The target is dual specificity protein phosphatase 12 from Glomeromycetes fungi. Its binding site is largely helical, with strand and loop residues alongside, and the binder is a nanobody.

Target sequence: MNFTDPNTINNLGWNMVISWRKENFELNHDQIGYLTNMYASEIFPRLYVGSTLAASDKAWLMDHNITHILSITDHPPQQFLESYKYKTIPIRDNDSTNIMEHFDATYDFIYHAIRENGNVLVHCHRGVSRSATIAIAYIMKNSQMVSTAAYNFVKAKRPIICPNQGFLNQLKLYESMGCHVIKTNPKYWSYLVRRWSRSIFLPVHV

Starting nanobody: DVQLVESGGGLVQPGGSLRLSCAASESIFSGNDMAWYRQGPGEQRELVAVITTSGITIYADSVKGRFTISRDNAKNMVYLLMSNLRPEDTAVYYCNRLGYGPWGQGTQVTVSS

Predicted starting complex, target first:
């Protein structure tokens, strides 16, 4: 069986998840890494970046003492409303999506959760683009890192991250505004104008 | 109980070298990624280098190839070896666990001809 094939993992991965939770199997380093990538990675103390699989798995959430769930998706799996504090940012993983407009609110959600000694899961579908971008923005502001350093830091903790190019450009713009989304800043207005101009000349659909 | 002490700064000529040290309490150091920051006159504090618990290092572009971050887990120490120093490296240097908790006093590095 090939643990490196994402399309094979769905059925076999469940048996590996059961073994992983029981902590009684001979999972090698590569198998543990693969399961972590499928679920979530701890990027920072009390901060996890991951997938809908992690957000939908109550045993995983309990094992990691998750208290707050930040969903960066238009299809959030809010299955455990009575057990967790949820925030949803309903966006898609497109180059043209304005994720930056959410950086201040998501920062505040993560910041306050951690100050309450909570553990936060930030997730999207696969934990590689939308949620990774939000985590990078958090690290930029919290740890005073430029966008390239924060990207490299998060990549070192979760090697599969791959934010789309539009999101990478927005992280650079966020950096140039001092990690605040300042709506009167000319750089932000230039971004909005460029984004508006592109939407006029592109096909109208999602 | 939370204590960070930076040392090893001083006055040095351009092209010179310094080795900064950071002594951290067990509660700060153990299990945590560590970093050096610096703040020049009238400037914002900026990241210089990061070293993770697993030993992965990340550097600001302005110091790549000249600075080396390291850690000694047995002594709860973080180091910054600075080589080929330039006047723009003049700053107060701070050790921290990536912006968490209180900051130390820092150590002044002055690069002047």
């Amino acid at each position: 069986m090939n643990f490196t094939d994402p399309n094979t993992i769905n059925n076999l991965g469940w048996n590996m998840v059961i073994s992983w939770r029981k902590e009684n199997f001979e999972l090698n380093h590569d198998q543990i890494g693969y399961l972590t990538n499928m679920y979530a990675s701890e990027i920072f103390p009390r901060l996890y970046v991951g997938s809908t699989l992690a957000a939908s798995d109550k045993a995983w959430l309990m094992d990691h003492n998750i208290t707050h769930i930040l969903s960066i998706t238009d299809h959030p799996p809010q299955q455990f409303l009575e057990s967790y504090k949820y925030k949803t940012i309903p966006i898609r993983d497109n180059d043209s999506t304005n994720i930056m407009e959410h950086f201040d609110a998501t920062y505040d959600f993560i910041y306050h959760a951690i100050r309450e000694n909570g553990n936060v899961l930030v997730h999207c579908h696969r934990g590689v683009s939308r949620s990774a971008t939000i985590a990078i923005a958090y690290i930029m502001k919290n740890s005073q890192m430029v966008s390239t350093a924060a990207y490299n830091f998060v990549k070192a903790k979760r090697p599969i991250i791959c934010p789309n190019q539009g999101f990478l450009n927005q992280l650079k713009l966020y950096e140039s505004m001092g990690c605040h989304v300042i709506k009167t800043n000319p750089k932000y207005w230039s971004y909005l104008v460029r984004r508006w101009s592109r939407s006029i000349f592109l096909p109208v659909h999602v | 109980d939370v204590q960070l002490v930076e040392s090893g700064g001083g006055l040095v000529q351009p092209g010179g070298s310094l080795r900064l040290s950071c002594a951290a309490s067990e509660s700060i150091f153990s299990g945590n990624d560590m970093a050096w920051y610096r703040q020049g006159p009238g400037e914002q504090r900026e990241l210089v280098a990061v070293i993770t618990t697993s030993g992965i290092t990340i550097y600001a572009d302005s110091v790549k190839g000249r600075f080396t971050i390291s850690r000694d887990n047995a002594k709860n120490m973080v180091y910054l070896l600075m080589s080929n120093l330039r006047p723009e490296d003049t700053a107060v240097y701070y050790c921290n666990r990536l912006g968490y908790g209180p900051w130390g006093q820092g150590t002044q590095v002055t690069v002047s001809s």

Every structure and outcome here is a computational prediction, untested by experiment. Numbering runs sequentially along each chain, without an antibody scheme.

Initially, the binder's Asp33 (CDR1), Val50 and Ile58 (CDR2), and Leu98 (CDR3) gather around target Phe153, while Tyr100 rests on target Phe44 and Pro45. From the framework, Tyr37 hydrogen-bonds to the backbone of target Ser143, and Leu47 meets target Met145. Each candidate makes swaps in the parent sequence, the best nanobody so far.

Q: What happens with p.Asp33Trp, p.Leu98Tyr and p.Gly99Leu?

A: The candidate ranks far worse, and cannot be placed reliably on the target. Tryptophan cannot keep Asp33's salt bridge to target Lys157, and all three swaps add bulk, so lost charge pairing and crowding are both plausible causes.

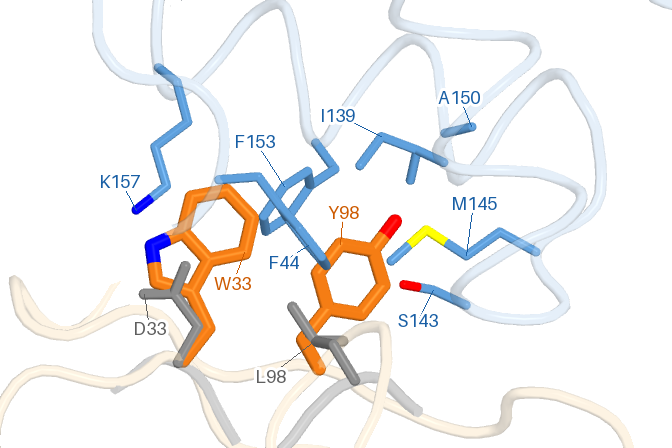
Swaps p.Leu98Tyr and p.Asp33Trp are overlaid on the parent pose near target Phe153 and Lys157, with old side chains gray, new ones orange and target residues blue. Here and below, any dashes link polar atoms that lie close in one sampled model; the text goes by what most predictions agree on, which may be fewer bonds.

Q: How about p.Asp33Gly, p.Leu98Val and p.Tyr100Leu?

A: Predicted binding is much weaker, with no dependable pose. Each swap shrinks a contacting side chain, probably sacrificing the salt bridge and some cover over target Phe44 and Phe153.

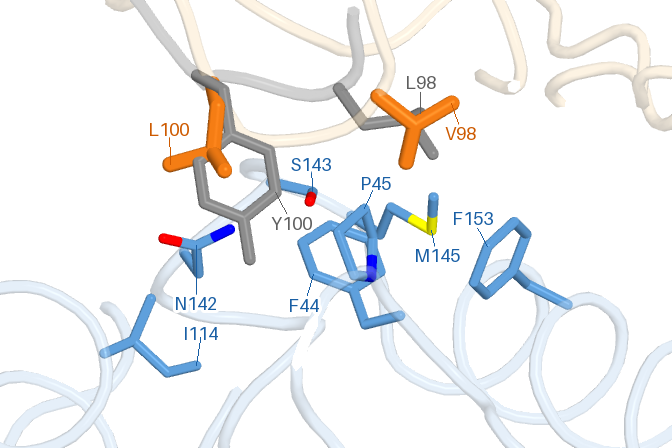
Swaps p.Leu98Val and p.Tyr100Leu are overlaid on the parent pose near target Phe44, Pro45 and Phe153.

Q: What do p.Ile58Val, p.Leu98Tyr and p.Tyr100Arg do?

A: Predicted affinity decreases sharply, and the pose is uncertain. In the parent sequence, Ile58 lies against target Ala149, Asn152 and Phe153. Valine reaches less far, while the new CDR3 hydroxyl and charge may suit their nonpolar surroundings poorly.

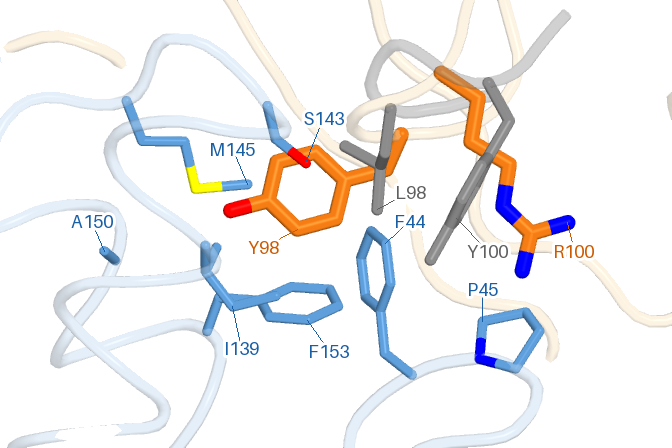
Swaps p.Leu98Tyr and p.Tyr100Arg are overlaid on the parent pose near target Phe44, Pro45 and Phe153.

Q: Where do p.Met34Leu, p.Leu98Ile and p.Tyr100Glu lead?

A: This combination ranks far worse, without a convincing placement. Binder Met34 has no steady contact to lose. Isoleucine branches closer to the backbone than leucine, and glutamate replaces a ring with a charge, so either could disturb packing against target Phe44.

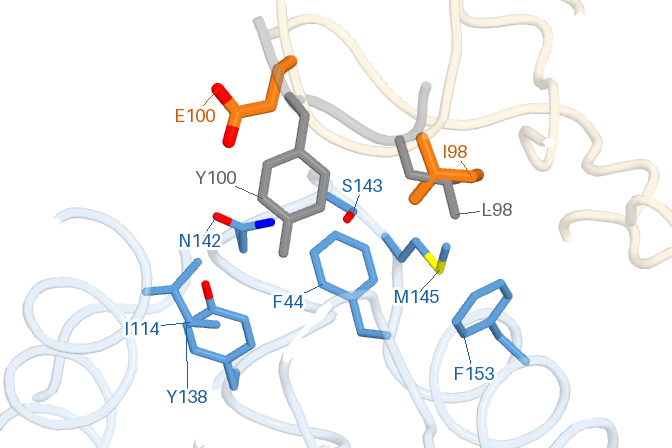
Swaps p.Leu98Ile and p.Tyr100Glu appear with target Phe44, Asn142 and Phe153.

Q: And p.Ile58Val with p.Leu98Val and p.Tyr100Ile?

A: They are predicted to diminish binding greatly, leaving the geometry unresolved. All three replacements are hydrophobic but smaller, suggesting that the target's aromatic rings call for reach and shape as well as greasiness.

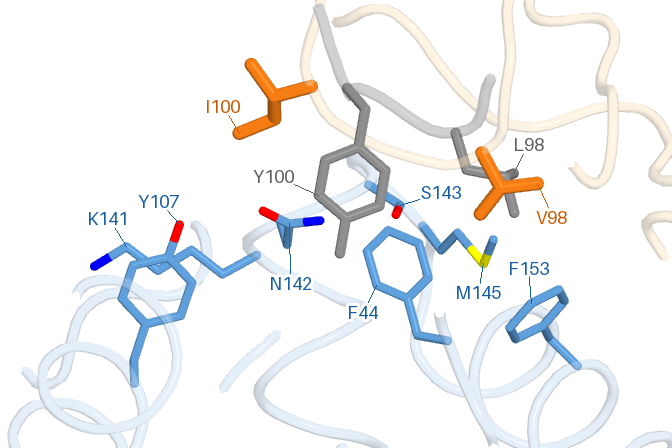
Swaps p.Leu98Val and p.Tyr100Ile appear with target Phe44, Ser143 and Phe153.

Q: What does p.Gly101Glu do alone?

A: Predicted affinity is much higher, and this becomes the parent sequence. Neither residue at this CDR3 position steadily touches the target, so contacts do not explain the gain. Replacing flexible glycine may steady the loop, or the negative charge may help.

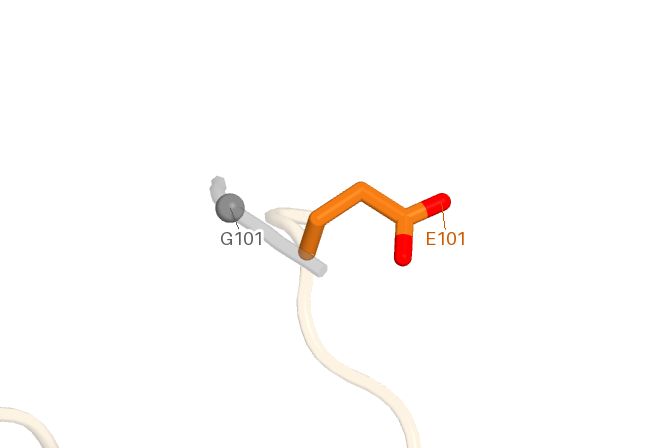
Swap p.Gly101Glu is shown, with no target residue close enough to draw.

Q: What does p.Gly99Tyr do alone?

A: Predicted affinity is much lower, so the swap is dropped. Binder Gly99 only grazes target Asn142, and the tyrosine version has no trustworthy pose. With its present neighbours, the loop may struggle to accommodate a ring.

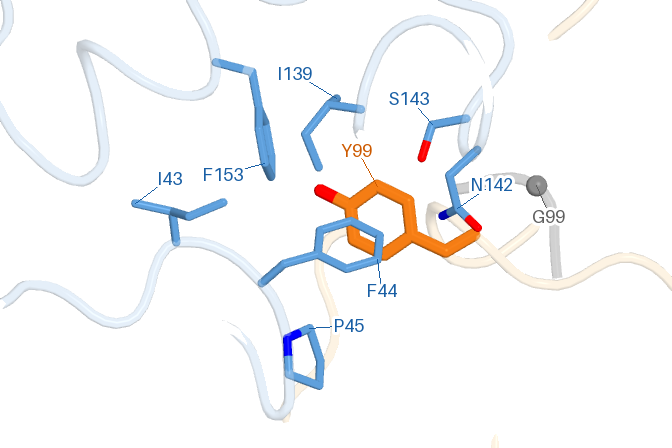
Swap p.Gly99Tyr is overlaid on the parent pose near target Phe44, Pro45 and Asn142.

Q: How do p.Ile28Phe, p.Ile56Thr and p.Tyr100Asn fare?

A: The candidate ranks better, and all three enter the parent sequence. Binder position 28 stays off the interface, Thr56 keeps isoleucine's contact with target Ala156, and Asn100 merely brushes target Phe44, where tyrosine packed. The contacts offer no clear reason for the gain, and no swap can be credited individually.

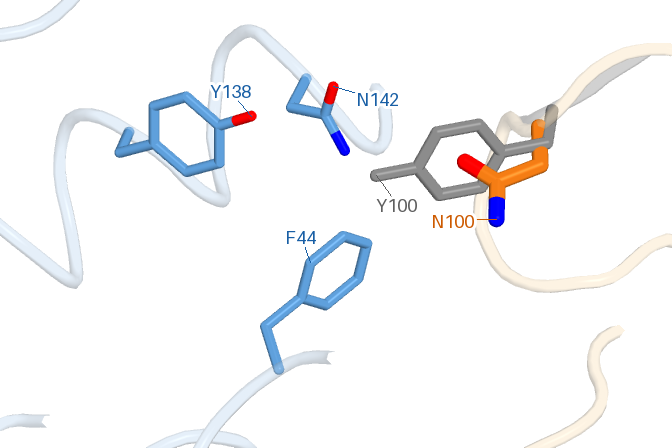
Swap p.Tyr100Asn appears with target Phe44, Tyr138 and Asn142.

Q: What follows from p.Ser30Arg, p.Ile58Phe and p.Asn100Trp?

A: Predicted binding is far weaker. Binder Arg30, like serine, makes no steady contact. Trp100 reaches target Phe44, Ile114 and Asn142, and binder Leu98 gains a backbone hydrogen bond to target Asn142 and packing against Ser143. However, binder Phe58 loses target Ala149, and Thr56 loses target Ala156. A poorer CDR2 fit against the helix may outweigh the added CDR3 contacts.

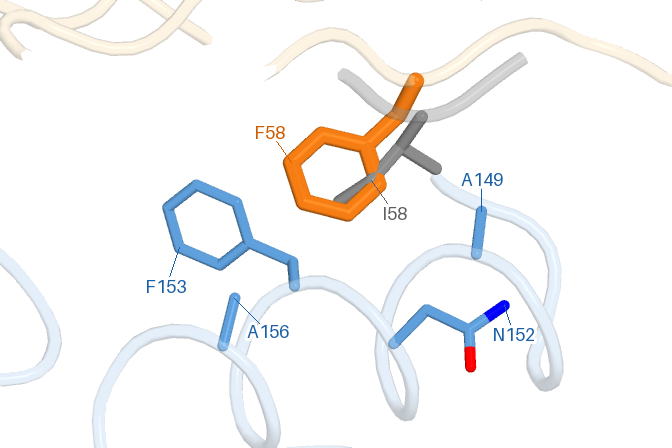
Swap p.Ile58Phe appears with target Ala149, Asn152, Phe153 and Ala156.

Q: What about p.Asp33Glu, p.Leu98Thr and p.Asn100Val?

A: Predicted affinity decreases steeply, and no reliable complex emerges. Glutamate keeps the charge but may be too long for the pairing with target Lys157. Threonine puts a short, polar group where leucine spans two target rings, while Val100 replaces only a glancing contact.

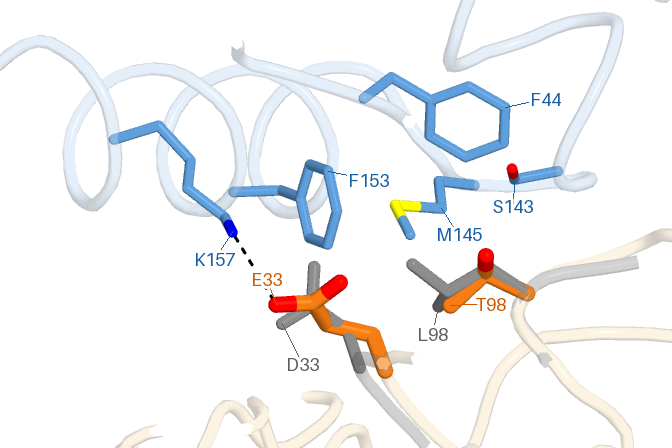
Swaps p.Leu98Thr and p.Asp33Glu appear with target Phe44, Phe153 and Lys157.

Q: How does the parent sequence take p.Thr52Asp, p.Ile58Arg and p.Leu98Phe?

A: The result ranks far worse, with its placement in doubt. All three original residues touch target Phe153, Thr52 only faintly. Two charges and a rigid ring may be poor company for that nonpolar side chain.

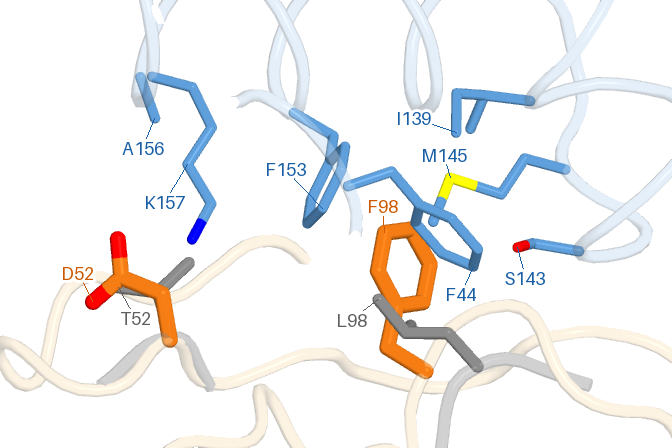
Swaps p.Leu98Phe and p.Thr52Asp are overlaid on the parent pose near target Phe44, Phe153 and Lys157.

Q: What does p.Ser30Arg do by itself?

A: Predicted affinity is essentially unchanged, and serine stays. Neither side chain steadily engages the target. The earlier loss involving this swap therefore probably comes from p.Ile58Phe, p.Asn100Trp or both.

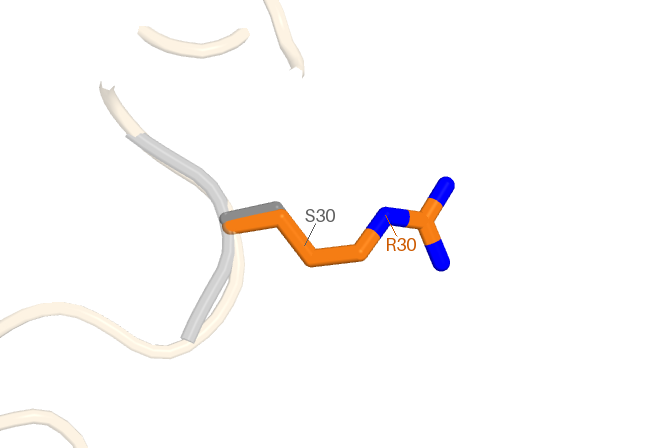
Swap p.Ser30Arg is shown, with no target residue near enough to include.

Q: What comes of p.Thr53Lys, p.Ile58Leu and p.Gly99Leu?

A: The trio is predicted to diminish binding severely, and the pose is unsettled. Binder Thr53 skims target Lys157, so a lysine there might be repelled. The leucines could also alter the fit near target Phe153 and Asn142.

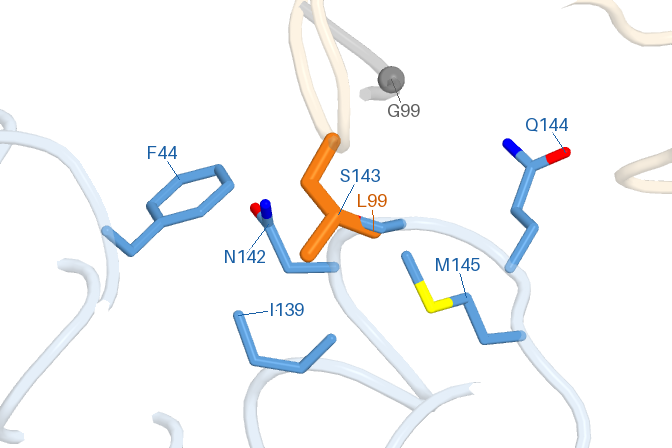
Swap p.Gly99Leu is overlaid on the parent pose near target Phe44, Asn142 and Ser143.

Q: And p.Asp33Asn, p.Val50Gly and p.Thr56Trp?

A: Predicted binding is much weaker, with no credible arrangement. Neutral asparagine cannot form the salt bridge, glycine removes a side chain from target Phe153, and tryptophan adds bulk beside target Ala156. Any of these could contribute.

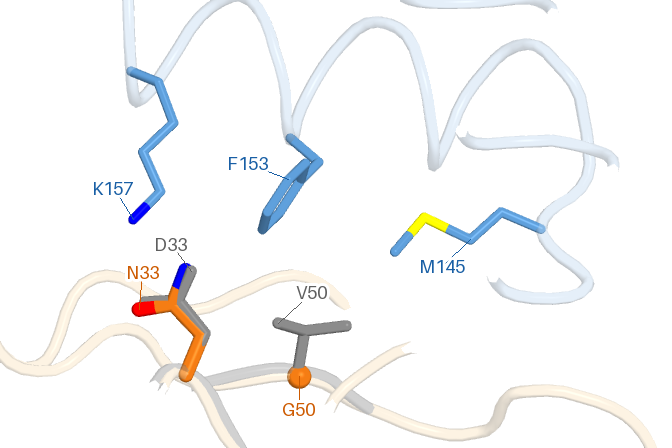
Swaps p.Asp33Asn and p.Val50Gly are overlaid on the parent pose near target Met145, Phe153 and Lys157.

Q: What happens with p.Thr57Pro, p.Gly99Tyr and p.Glu101Asp?

A: Predicted affinity increases, and all three join the parent sequence. Where glycine grazed target Asn142, Tyr99 now lies against target Phe44 and Pro45, natural partners for an aromatic ring. Binder Leu98 adds packing with target Ser143 and Met145, although Thr56 loosens from target Ala156. Binder positions 57 and 101 still lack steady contacts.

The same tyrosine ranks far worse in the earlier background, so context appears to matter. Perhaps replacing binder Tyr100 frees this patch, though the other intervening and accompanying swaps could be responsible.

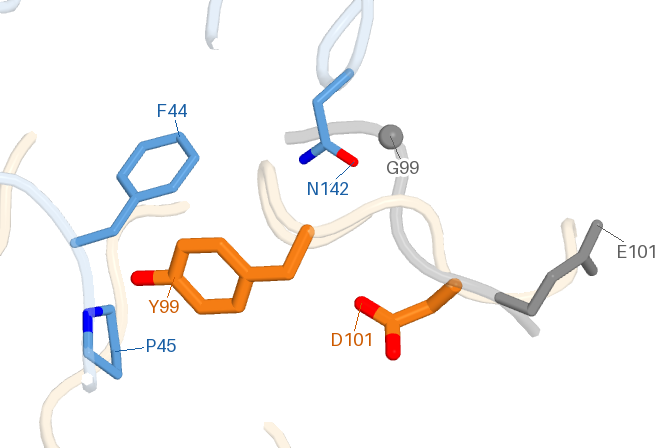
Swaps p.Gly99Tyr and p.Glu101Asp appear with target Phe44, Pro45 and Asn142, with the old binder overlaid on the new pose.

Q: How do p.Thr52Trp, p.Thr56Arg and p.Ile58Met fare?

A: They rank far worse, and the complex is uncertain. Binder Thr52 and Ile58 now both rest on target Phe153, with Thr56 just reaching target Ala156. Larger or longer side chains may crowd this helix.

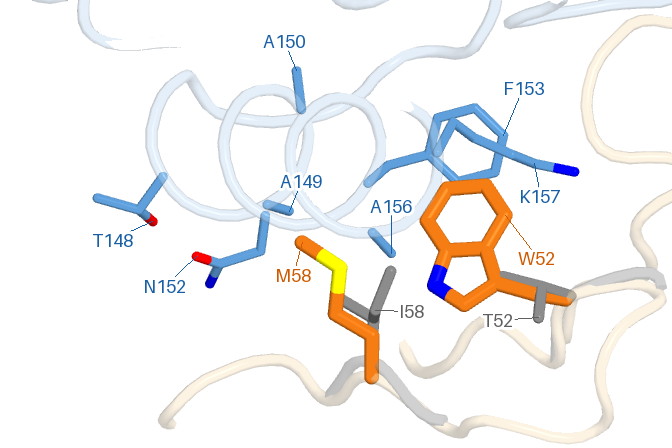
Swaps p.Ile58Met and p.Thr52Trp are overlaid on the parent pose near target Ala149, Asn152 and Phe153.

Q: What does p.Thr52Asp do alone?

A: Predicted affinity is far lower, with no secure pose, so threonine stays. Aspartate lacks threonine's methyl group and would put a charge against target Phe153. Shielding that charge from water probably costs more than nearby target Lys157 can repay.

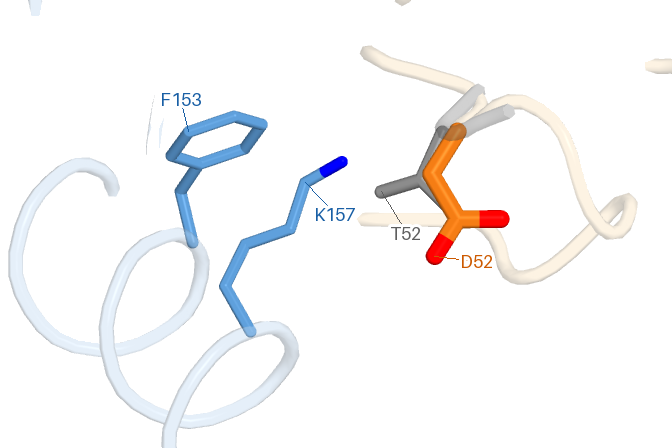
Swap p.Thr52Asp is overlaid on the parent pose near target Phe153 and Lys157.

The best design carries p.Ile28Phe, p.Ile56Thr, p.Thr57Pro, p.Gly99Tyr, p.Tyr100Asn and p.Gly101Asp. It ranks far better than the starting nanobody, and its interface is confidently predicted.

Final nanobody: DVQLVESGGGLVQPGGSLRLSCAASESFFSGNDMAWYRQGPGEQRELVAVITTSGTPIYADSVKGRFTISRDNAKNMVYLLMSNLRPEDTAVYYCNRLYNDPWGQGTQVTVSS

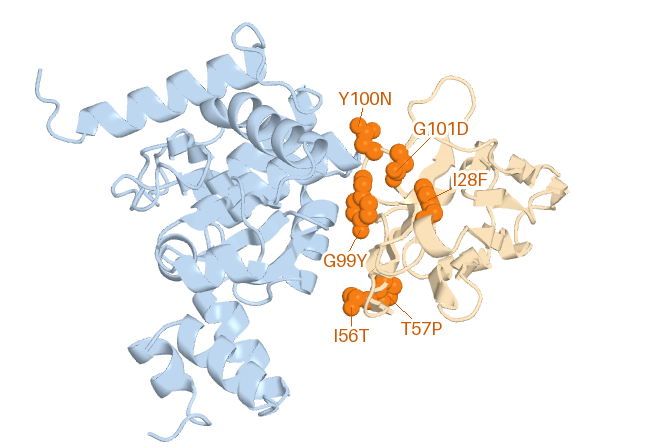
The final complex shows the target in pale blue and the binder in pale orange, with side chains that differ from the start as orange spheres.

For this target, the predictions favor compact packing around its Phe153, supplied by binder Val50, Thr52, Ile58 and Leu98, with Asp33 also pairing with target Lys157. Framework Tyr37 and Leu47 meet target Ser143 and Met145, though neither is varied. In CDR3, they favor an acidic residue over glycine at 101 and, in the right context, Tyr99 against target Phe44 and Pro45, with a small polar neighbour at 100.

They disfavor aspartate at binder position 52, and combinations that add bulk to CDR2's contact face. Every candidate that alters Asp33, Ile58 or Leu98 also ranks far worse, even with conservative replacements. Those swaps never come alone, so their individual costs are unknown, but the predictions favor keeping all three residues.